# Changing an antibody Fv against an Agarivorans DUF2200 protein

The starting design was an antibody Fv facing a largely helical surface on its target, a DUF2200 domain-containing protein from Agarivorans. All structures and binding outcomes here were predicted by computer, not measured.

Target sequence: MKSTQEQDDQIANMVFSKIYPLYLTKVEKKARTSNELNQVISWLTGYSEAVLQKHINGSATFEAFFADATINPNAKLITGKICGYKVEEIDNPITQQVRYLDKLVDELAKGHELKKILRSA

Starting design: VH: EVKLVESGGGLVQPGGSRKLSCAASGFNFLLSKMAWVRQAPGKGPEWVAFIASYIDLDYYADTVTGRFTISRENAKNTLYLEMSSLRSEDTAMYYCAREDLYPNSPDAFDYWGQGTSVTVSS VL: DVVMTQTPLSLPVSLGDQASISCRSSQSLLGSNGNNYLHWYLQKPGQSPKLLIYKASNRASGVPDRFSGSGSGTDFTLKISRVEAEDLGVYFCSQSLQVPRTFGGGTKLEIK

Co-folded model of the target and the binder:
């Protein structure tokens, strides 16, 4: 699947702290918790809880948010569709990292076990 | 320039169904949070539903859960509200509204359409 | 749900008067990032609501500086320093801290 430069730029410019409440709403609607959501985000990004809280209360775009992250080396095991896109086929690195997160949040909302969501080799 | 134009309202009998449309232009529709907000005559606005299709999320007010479905067709920049099992208390002006997810946005409904009227009457 | 209570319900004024409208929320609207998620809208007769003030005190684009917002937590005020004919209509407060988003019942600004 192929995205345009404009689409990739627009995703990169979205603000993490505006999306986080939507993620929280999505998972709490299915009786999951903020603690589980934060574990998923920390697993993907390598962020400590303290750094994650700064981003939750901050103004970083996704570009800045992921630029400082240490992406989990098992993120490449995240496959499948989110919003019509196969995450493993996304070429733009920032777009892919955002979609990795979206996919993991979707799995959390669908009731998947946390152990399975947090990929292991 | 941001434009939102609702259509599809009208008179409907109790228990009936109606599908509203909102044509959007002038912004990135896919990456915006879109909502339906209604206003009964002489009353304050009431949020009905929102969709953040970017993360595959829709959410409904308790007053409409199970009867209304919010959806969007991104290729046409169009938001929909499918309403079923309509009641007299659903009589209102229905607005589509936008909340922007980019830097410096107000975290509020910054643009509203002109509205389309739905009257539920026997 | 966060209940939003506006006073007064009707505010008759003469043109050129100062006007003040109060909004009280049933829960604090102060977010952990220090912002108050309280907004003000004006609905002119026959029109849809239009954003005036966001996050308690920030004027939306194109809003004249005679409009100012203040307050924090649960108590908020909208002031109009010199009412003009174009300011007449119904003013609503709204919160965006919690789902569902909720609105006040309105304050009608009208000529004496």
């Amino acid at each position: 699947m192929k995205s345009t430069q404009e689409q990739d730029d627009q995703i990169a410019n979205m603000v993490f702290s505006k999306i986080y409440p939507l993620y929280l709403t999505k998972v709490e609607k299915k009786a999951r918790t903020s603690n589980e959501l934060n574990q998923v985000i920390s697993w993907l990004t390598g962020y400590s809880e303290a750094v994650l809280q700064k981003h939750i209360n901050g103004s970083a775009t996704f570009e800045a948010f992921f630029a400082d992250a240490t992406i989990n080396p098992n993120a490449k095991l995240i496959t499948g569709k989110i919003c019509g896109y196969k995450v493993e086929e996304i070429d733009n690195p920032i777009t892919q990292q955002v979609r990795y997160l979206d996919k993991l949040v979707d799995e959390l909302a669908k009731g998947h076990e946390l152990k399975k969501i947090l990929r292991s080799a | 320039e941001v434009k939102l134009v609702e259509s599809g309202g009208g008179l409907v009998q109790p228990g009936g169904s109606r599908k509203l449309s909102c044509a959007a232009s002038g912004f990135n529709f896919l990456l915006s949070k879109m909502a339906w907000v209604r206003q009964a005559p002489g009353k304050g606005p009431e949020w009905v539903a929102f969709i953040a299709s970017y993360i595959d999320l829709d959410y409904y007010a308790d007053t409409v859960t199970g009867r209304f479905t919010i959806s969007r067709e991104n290729a046409k920049n169009t938001l929909y509200l499918e309403m079923s099992s309509l009641r007299s208390e659903d009589t209102a002006m229905y607005y589509c509204a936008r909340e922007d997810l980019y830097p410096n946005s107000p975290d509020a409904f910054d643009y509203w359409g002109q509205g389309t009227s739905v009257t539920v009457s026997s | 749900d966060v209940v939003m209570t506006q006073t007064p319900l009707s505010l008759p004024v003469s043109l050129g008067d100062q006007a003040s409208i109060s909004c009280r929320s049933s829960q604090s609207l102060l977010g952990s990032n220090g912002n108050n998620y309280l907004h003000w809208y004006l609905q002119k007769p026959g029109q849809s609501p239009k954003l005036l003030i966001y996050k308690a005190s920030n004027r939306a684009s194109g809003v004249p500086d005679r409009f100012s917002g203040s307050g924090s937590g649960t108590d908020f005020t909208l002031k109009i320093s010199r009412v003009e004919a174009e300011d007449l209509g119904v003013y609503f407060c709204s919160q965006s801290l919690q789902v569902p988003r909720t609105f006040g019942g309105g304050t009608k600004l009208e000529i004496k």

Residues are numbered sequentially along each chain, not by an antibody scheme. The heavy chain made most of the contacts: CDR-H1 met target Q10 and I11, CDR-H2 reached M14, L22 through K29, R99 and D102, and CDR-H3 lay along Q10 through L22. Light-chain CDR-L1 touched target N57. Each variant was built on and compared with the current lead, initially this design.

## Heavy-chain L57→Y and light-chain S32→Y

Heavy-chain L57 rested against target L22, T25 and K26, and light-chain S32 hydrogen-bonded to target N57. With tyrosine at both positions, the binder was predicted to attach far less firmly. It could not be placed reliably, so either ring may have been too bulky.

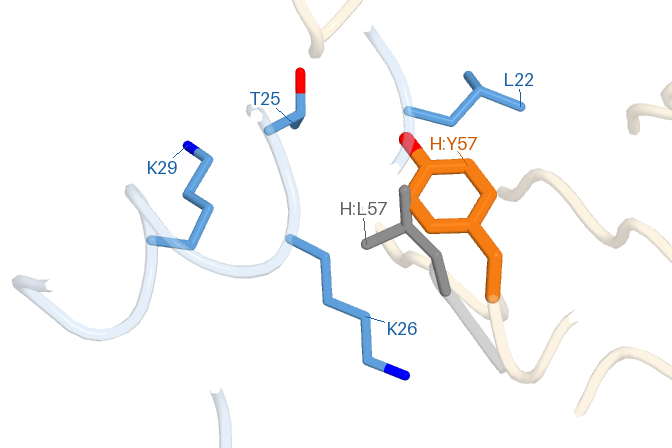
Heavy-chain L57→Y beside target L22, T25, K26 and K29, with the old side chain gray, the new one orange and target residues blue. Only one of the repeated predictions is pictured each time, with dashes for its possible hydrogen bonds; some don't hold up in repeat predictions, and the text doesn't count them.

## Heavy-chain L31→M and Y59→Q

Heavy-chain L31 touched target Q10 and I11, while Y59 lay against target T25 and K29. Predicted binding strongly favored the current lead over this variant. The methionine traded target I11 for M14, the glutamine lost K29, and CDR-H2 lost backbone hydrogen bonds to target R99 and K26. Together, the changes seem to have loosened that loop.

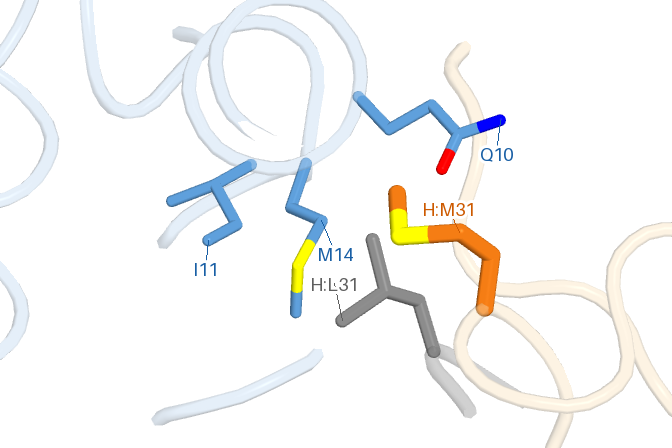
Heavy-chain L31→M near target Q10, I11 and M14.

## Heavy-chain Y54→K and L101→S

Heavy-chain Y54 contacted target M14, V98, R99 and D102, hydrogen-bonding to R99 and D102. Heavy-chain L101 nestled against target M14, I19 and L22, with a backbone hydrogen bond to V15. With both changes, predicted binding weakened sharply. No dependable pose emerged, plausibly because polar side chains now faced a hydrophobic patch.

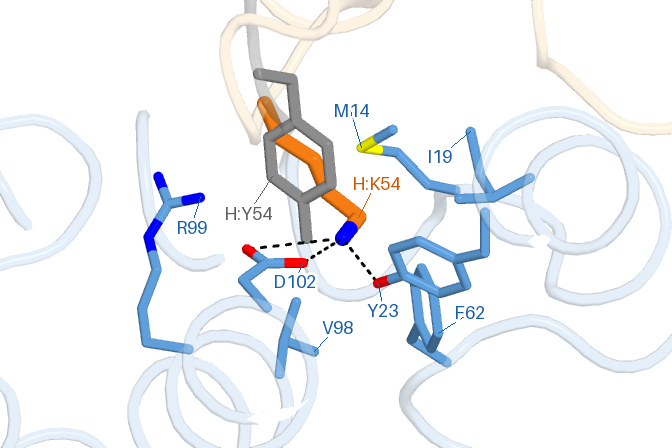
Heavy-chain Y54→K among target M14, I19, V98, R99 and D102.

## Heavy-chain S105→K

Heavy-chain S105 hydrogen-bonded to target K18. Carrying lysine here, the binder was expected to hold much less firmly. The side-chain bond gave way to a backbone one, and positive charge beside target K18 was probably unwelcome.

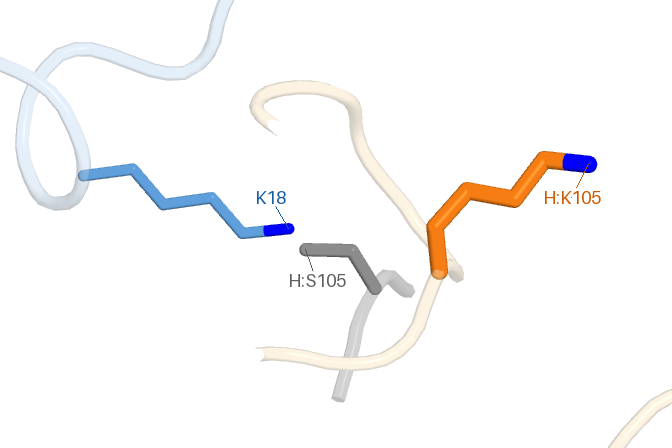
Heavy-chain S105→K beside target K18.

## Heavy-chain I55→W

Heavy-chain I55 sat against target L22 and Y23, its backbone hydrogen-bonded to K26. In modelled binding, the current lead beat the tryptophan variant by a wide margin. The ring additionally reached target M14, I19 and D102, but the K26 bond disappeared, as did the contact between heavy-chain F50 and target L22. The extra bulk may have unseated the loop.

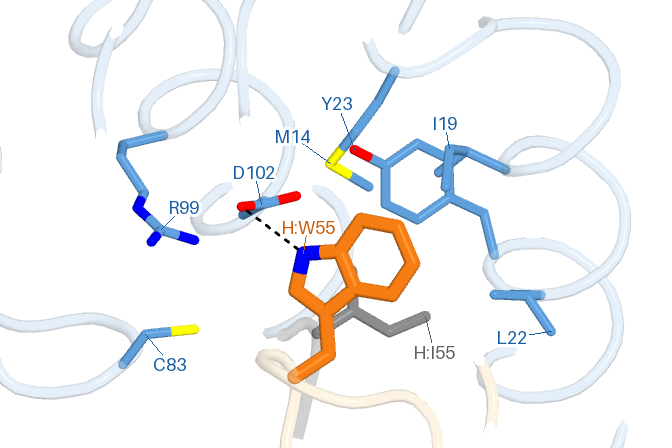
Heavy-chain I55→W among target M14, I19, L22, Y23 and D102.

## Light-chain N33→W

Light-chain N33 leaned on target N57. With tryptophan, computed binding fell steeply. The new residue kept that contact and added a hydrogen bond to the backbone of target N57, so the contacts do not explain the loss.

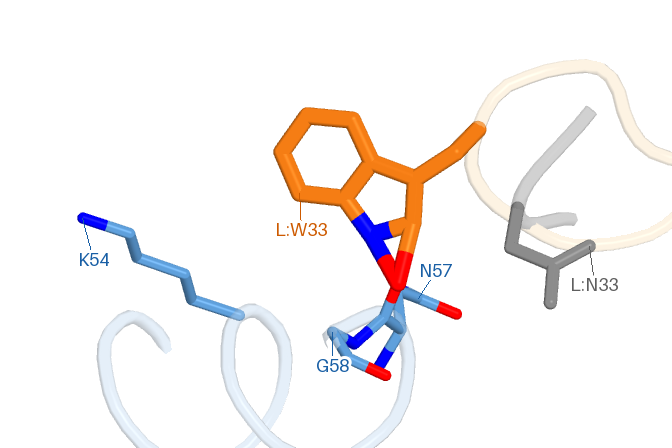
Light-chain N33→W near target K54, N57 and G58.

## Heavy-chain F50→H and Y54→H

Heavy-chain F50 touched target L22, and Y54 spanned target M14, V98, R99 and D102. Carrying two histidines, the binder was predicted to attach far more weakly. Its position became uncertain, perhaps because these smaller, more polar rings suited the nonpolar surface poorly.

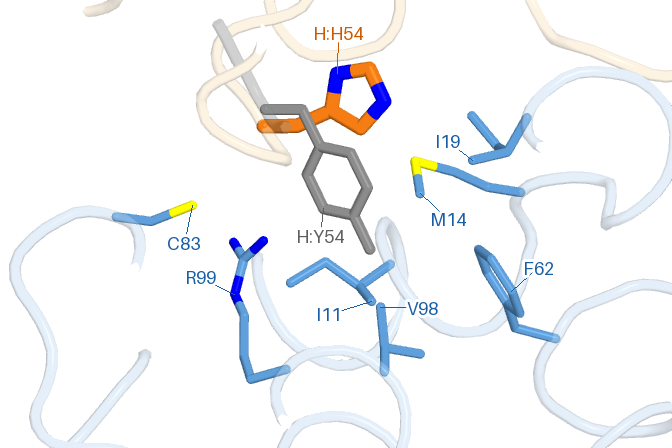
Heavy-chain Y54→H near target M14, I19, V98 and R99.

## Heavy-chain Y54→I, D100→S and Y102→F, and light-chain S32→G

Heavy-chain Y54 hydrogen-bonded to target R99 and D102, D100 grazed target K18, and Y102 covered target Q10, N13 and M14. Light-chain S32 bonded to target N57. Against the current lead, the predicted binding advantage went to this variant, which became the new lead.

Heavy-chain I54 kept target M14 and the backbone bond to R99, F102 kept the tyrosine's contacts, and S100 still grazed target K18. Light-chain G32 only brushed target N57. Heavy-chain L101 and S105 gained contacts with target K18. Shedding polar groups may have made the interface cheaper to bury, though no single change can take the credit.

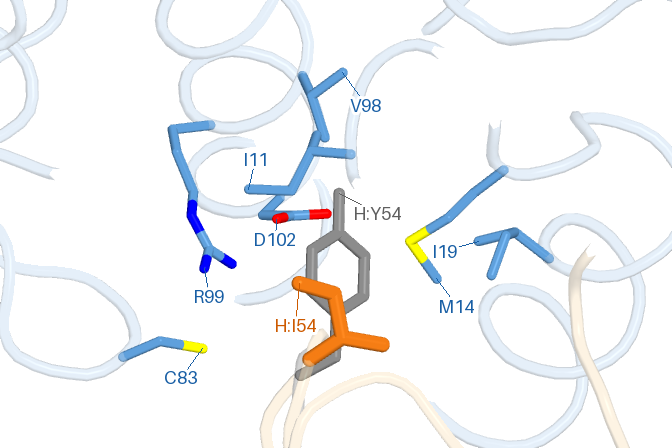
Heavy-chain Y54→I near target M14, I19, V98, R99 and D102.

## Heavy-chain S105→K in the new background

Heavy-chain S105 now hydrogen-bonded to target K18 through both side chain and backbone. With lysine, predicted binding weakened. Only the backbone bond survived, although heavy-chain S100 and F102 formed their own backbone bonds to target K18. Like-charge repulsion and loss of the hydroxyl would fit both lysine results.

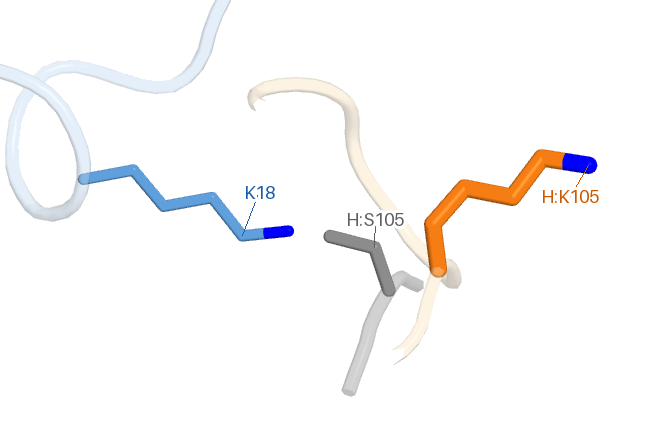
Heavy-chain S105→K in the new background, beside target K18.

## Light-chain G32→A

Light-chain G32 only brushed target N57. Carrying alanine, the binder was expected to attach about as firmly, and glycine stayed. The contact remained marginal, suggesting room for a methyl group but little use for it.

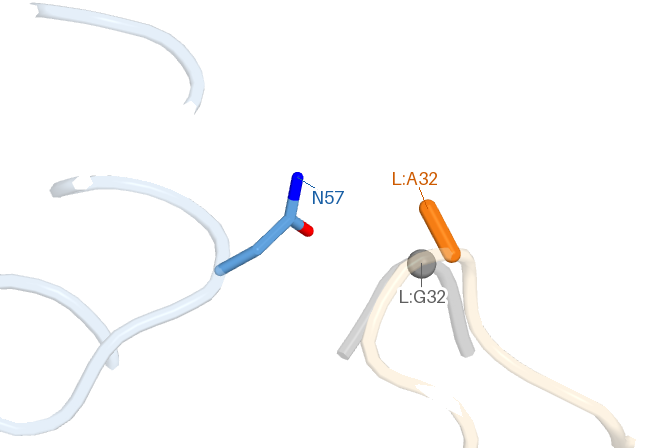
Light-chain G32→A beside target N57.

## Heavy-chain N28→T, S53→D, L101→G and F102→Y

Heavy-chain N28 hydrogen-bonded to target Q10, and S53 skimmed target C83. Heavy-chain L101 contacted target M14, V15, K18, I19 and L22, while F102 covered target Q10, N13 and M14. The current lead came out far ahead in computed binding. The variant found no reliable pose. Removing the central leucine is a plausible cause, but the other changes could have contributed.

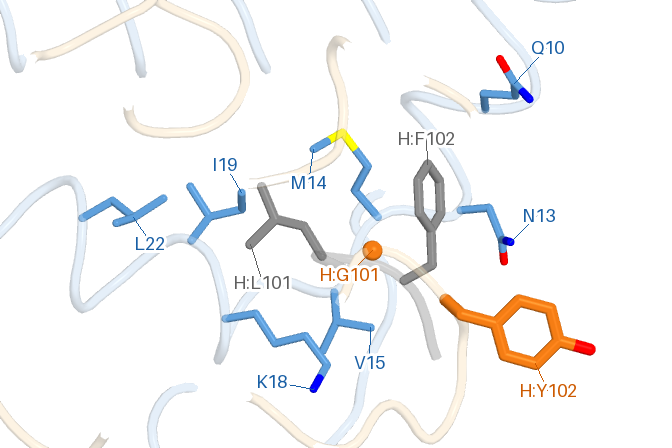
Heavy-chain L101→G and F102→Y, laid onto the earlier design's pose, near target Q10, N13, M14, K18, I19 and L22.

## Heavy-chain I55→E and P103→S

Heavy-chain I55 lay against target L22 and Y23, and P103 against target N13 and V15. With both changes, modelled binding dropped sharply. The pose shifted: the glutamate kept its backbone bond to target K26 but turned to I82 and C83, while the serine formed a backbone bond with target N13. Heavy-chain I54 lost target M14 and R99. The new polar bonds apparently could not replace the nonpolar fit.

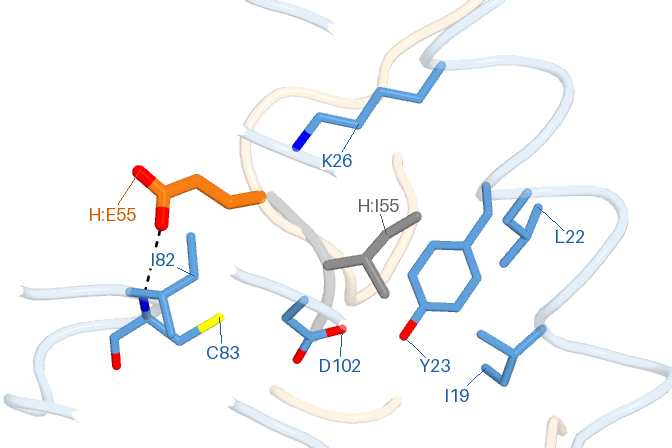
Heavy-chain I55→E near target L22, Y23, K26, I82 and C83.

## Heavy-chain K33→F and I54→F

Heavy-chain K33 touched target L22, and I54 met target M14 with a backbone bond to R99. Carrying both phenylalanines, the binder was predicted to attach more firmly, and this variant became the lead.

Both positions kept their contacts, and heavy-chain F54 added target I19. Heavy-chain F50 lost target L22, and S105 lost its backbone bond to target K18. Fuller coverage of the hydrophobic patch, removal of a charge beside it, or both may account for the gain.

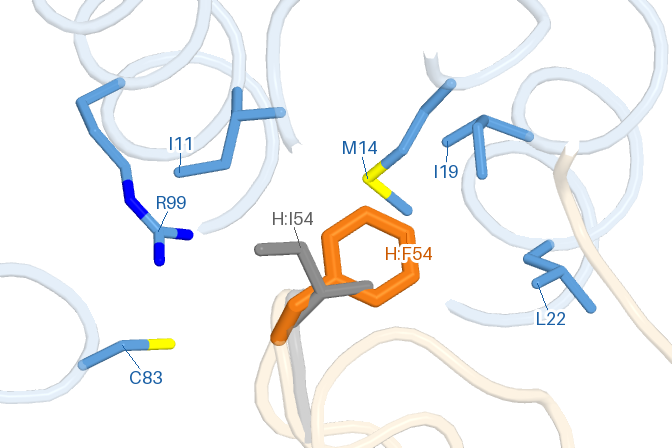
Heavy-chain I54→F near target M14, I19, L22 and R99.

## Heavy-chain S53→A

Heavy-chain S53 only skimmed target C83. Predicted binding nevertheless favored the current lead heavily over the alanine variant. The alanine made no stable contact, and its neighbors rearranged: heavy-chain L31 exchanged target I11 and M14 for Q7, I55 exchanged target L22 for D102, and F50 regained target L22. The serine may have helped shape the loop.

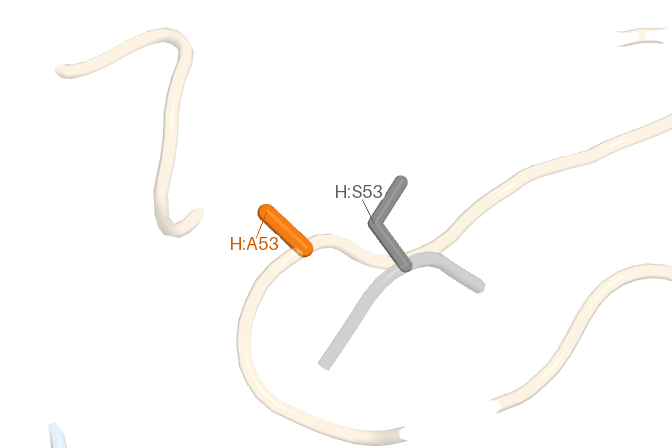
Heavy-chain S53→A, with no target residue close enough to be drawn.

## Heavy-chain F33→L

Heavy-chain F33 rested against target L22. With leucine, predicted binding improved, and the variant became the lead. The leucine hardly reached target L22, so added contact does not explain the gain. A smaller nonpolar side chain may have left the surrounding loops more room.

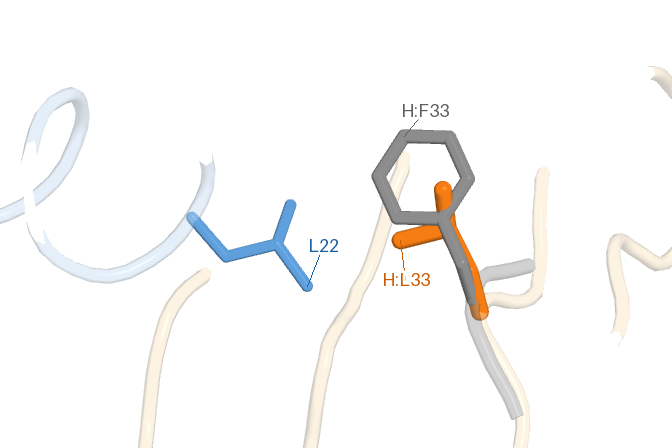
Heavy-chain F33→L beside target L22.

## Heavy-chain Y59→W and L101→Y

Heavy-chain Y59 lay against target T25 and K29, and L101 contacted target M14, V15, K18, I19 and L22. Carrying both larger residues, the binder was expected to attach less firmly. The tryptophan kept the same partners, but heavy-chain Y101 lost target M14, and light-chain K55 came close to the like-charged target K18. A poorer fit at position 101 is plausible, though it was not tested alone.

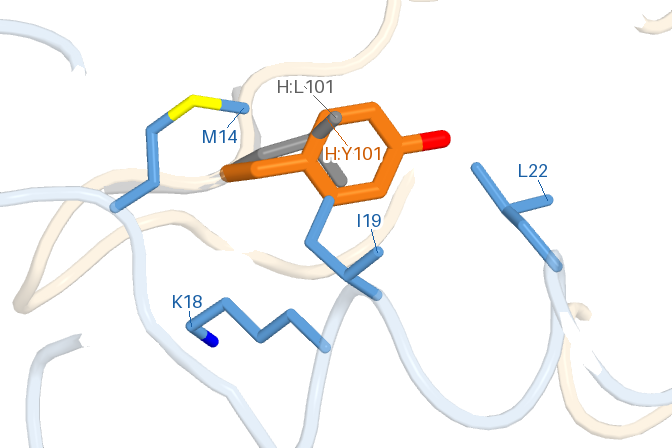
Heavy-chain L101→Y near target M14, K18, I19 and L22.

## What this target wants from a binder

The best design was the F33→L variant. Relative to the start, it carried heavy-chain K33→L, Y54→F, D100→S and Y102→F, plus light-chain S32→G. Its interface was modelled with confidence, and its predicted binding was far better.

Final design: VH: EVKLVESGGGLVQPGGSRKLSCAASGFNFLLSLMAWVRQAPGKGPEWVAFIASFIDLDYYADTVTGRFTISRENAKNTLYLEMSSLRSEDTAMYYCARESLFPNSPDAFDYWGQGTSVTVSS VL: DVVMTQTPLSLPVSLGDQASISCRSSQSLLGGNGNNYLHWYLQKPGQSPKLLIYKASNRASGVPDRFSGSGSGTDFTLKISRVEAEDLGVYFCSQSLQVPRTFGGGTKLEIK

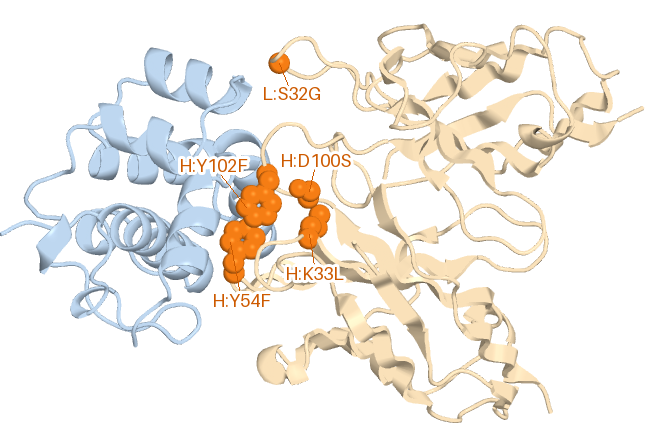
The final complex, with the target pale blue, the binder pale orange and side chains that differ from the start as orange spheres.

The predictions favor nonpolar coverage of target M14, I19, L22 and Y23, supplied by heavy-chain F54, I55 and L101, with backbone hydrogen bonds to target R99, K26 and V15, respectively. Around that core, they favor keeping heavy-chain N28, L31, F102 and P103 along target Q10 to V15, and heavy-chain L57 and Y59 along target L22 to K29. Target K18 appears to suit a hydroxyl and an acid, provided by heavy-chain S105 and D107.

Away from the main contacts, the predictions favor leucine over phenylalanine at heavy-chain 33, serine over alanine at heavy-chain 53, and glycine or alanine at light-chain 32. They argue against lysine beside target K18 and tryptophan at heavy-chain 55 or light-chain 33. Polar replacements in the hydrophobic core also look unfavorable, although those were only tried alongside other changes.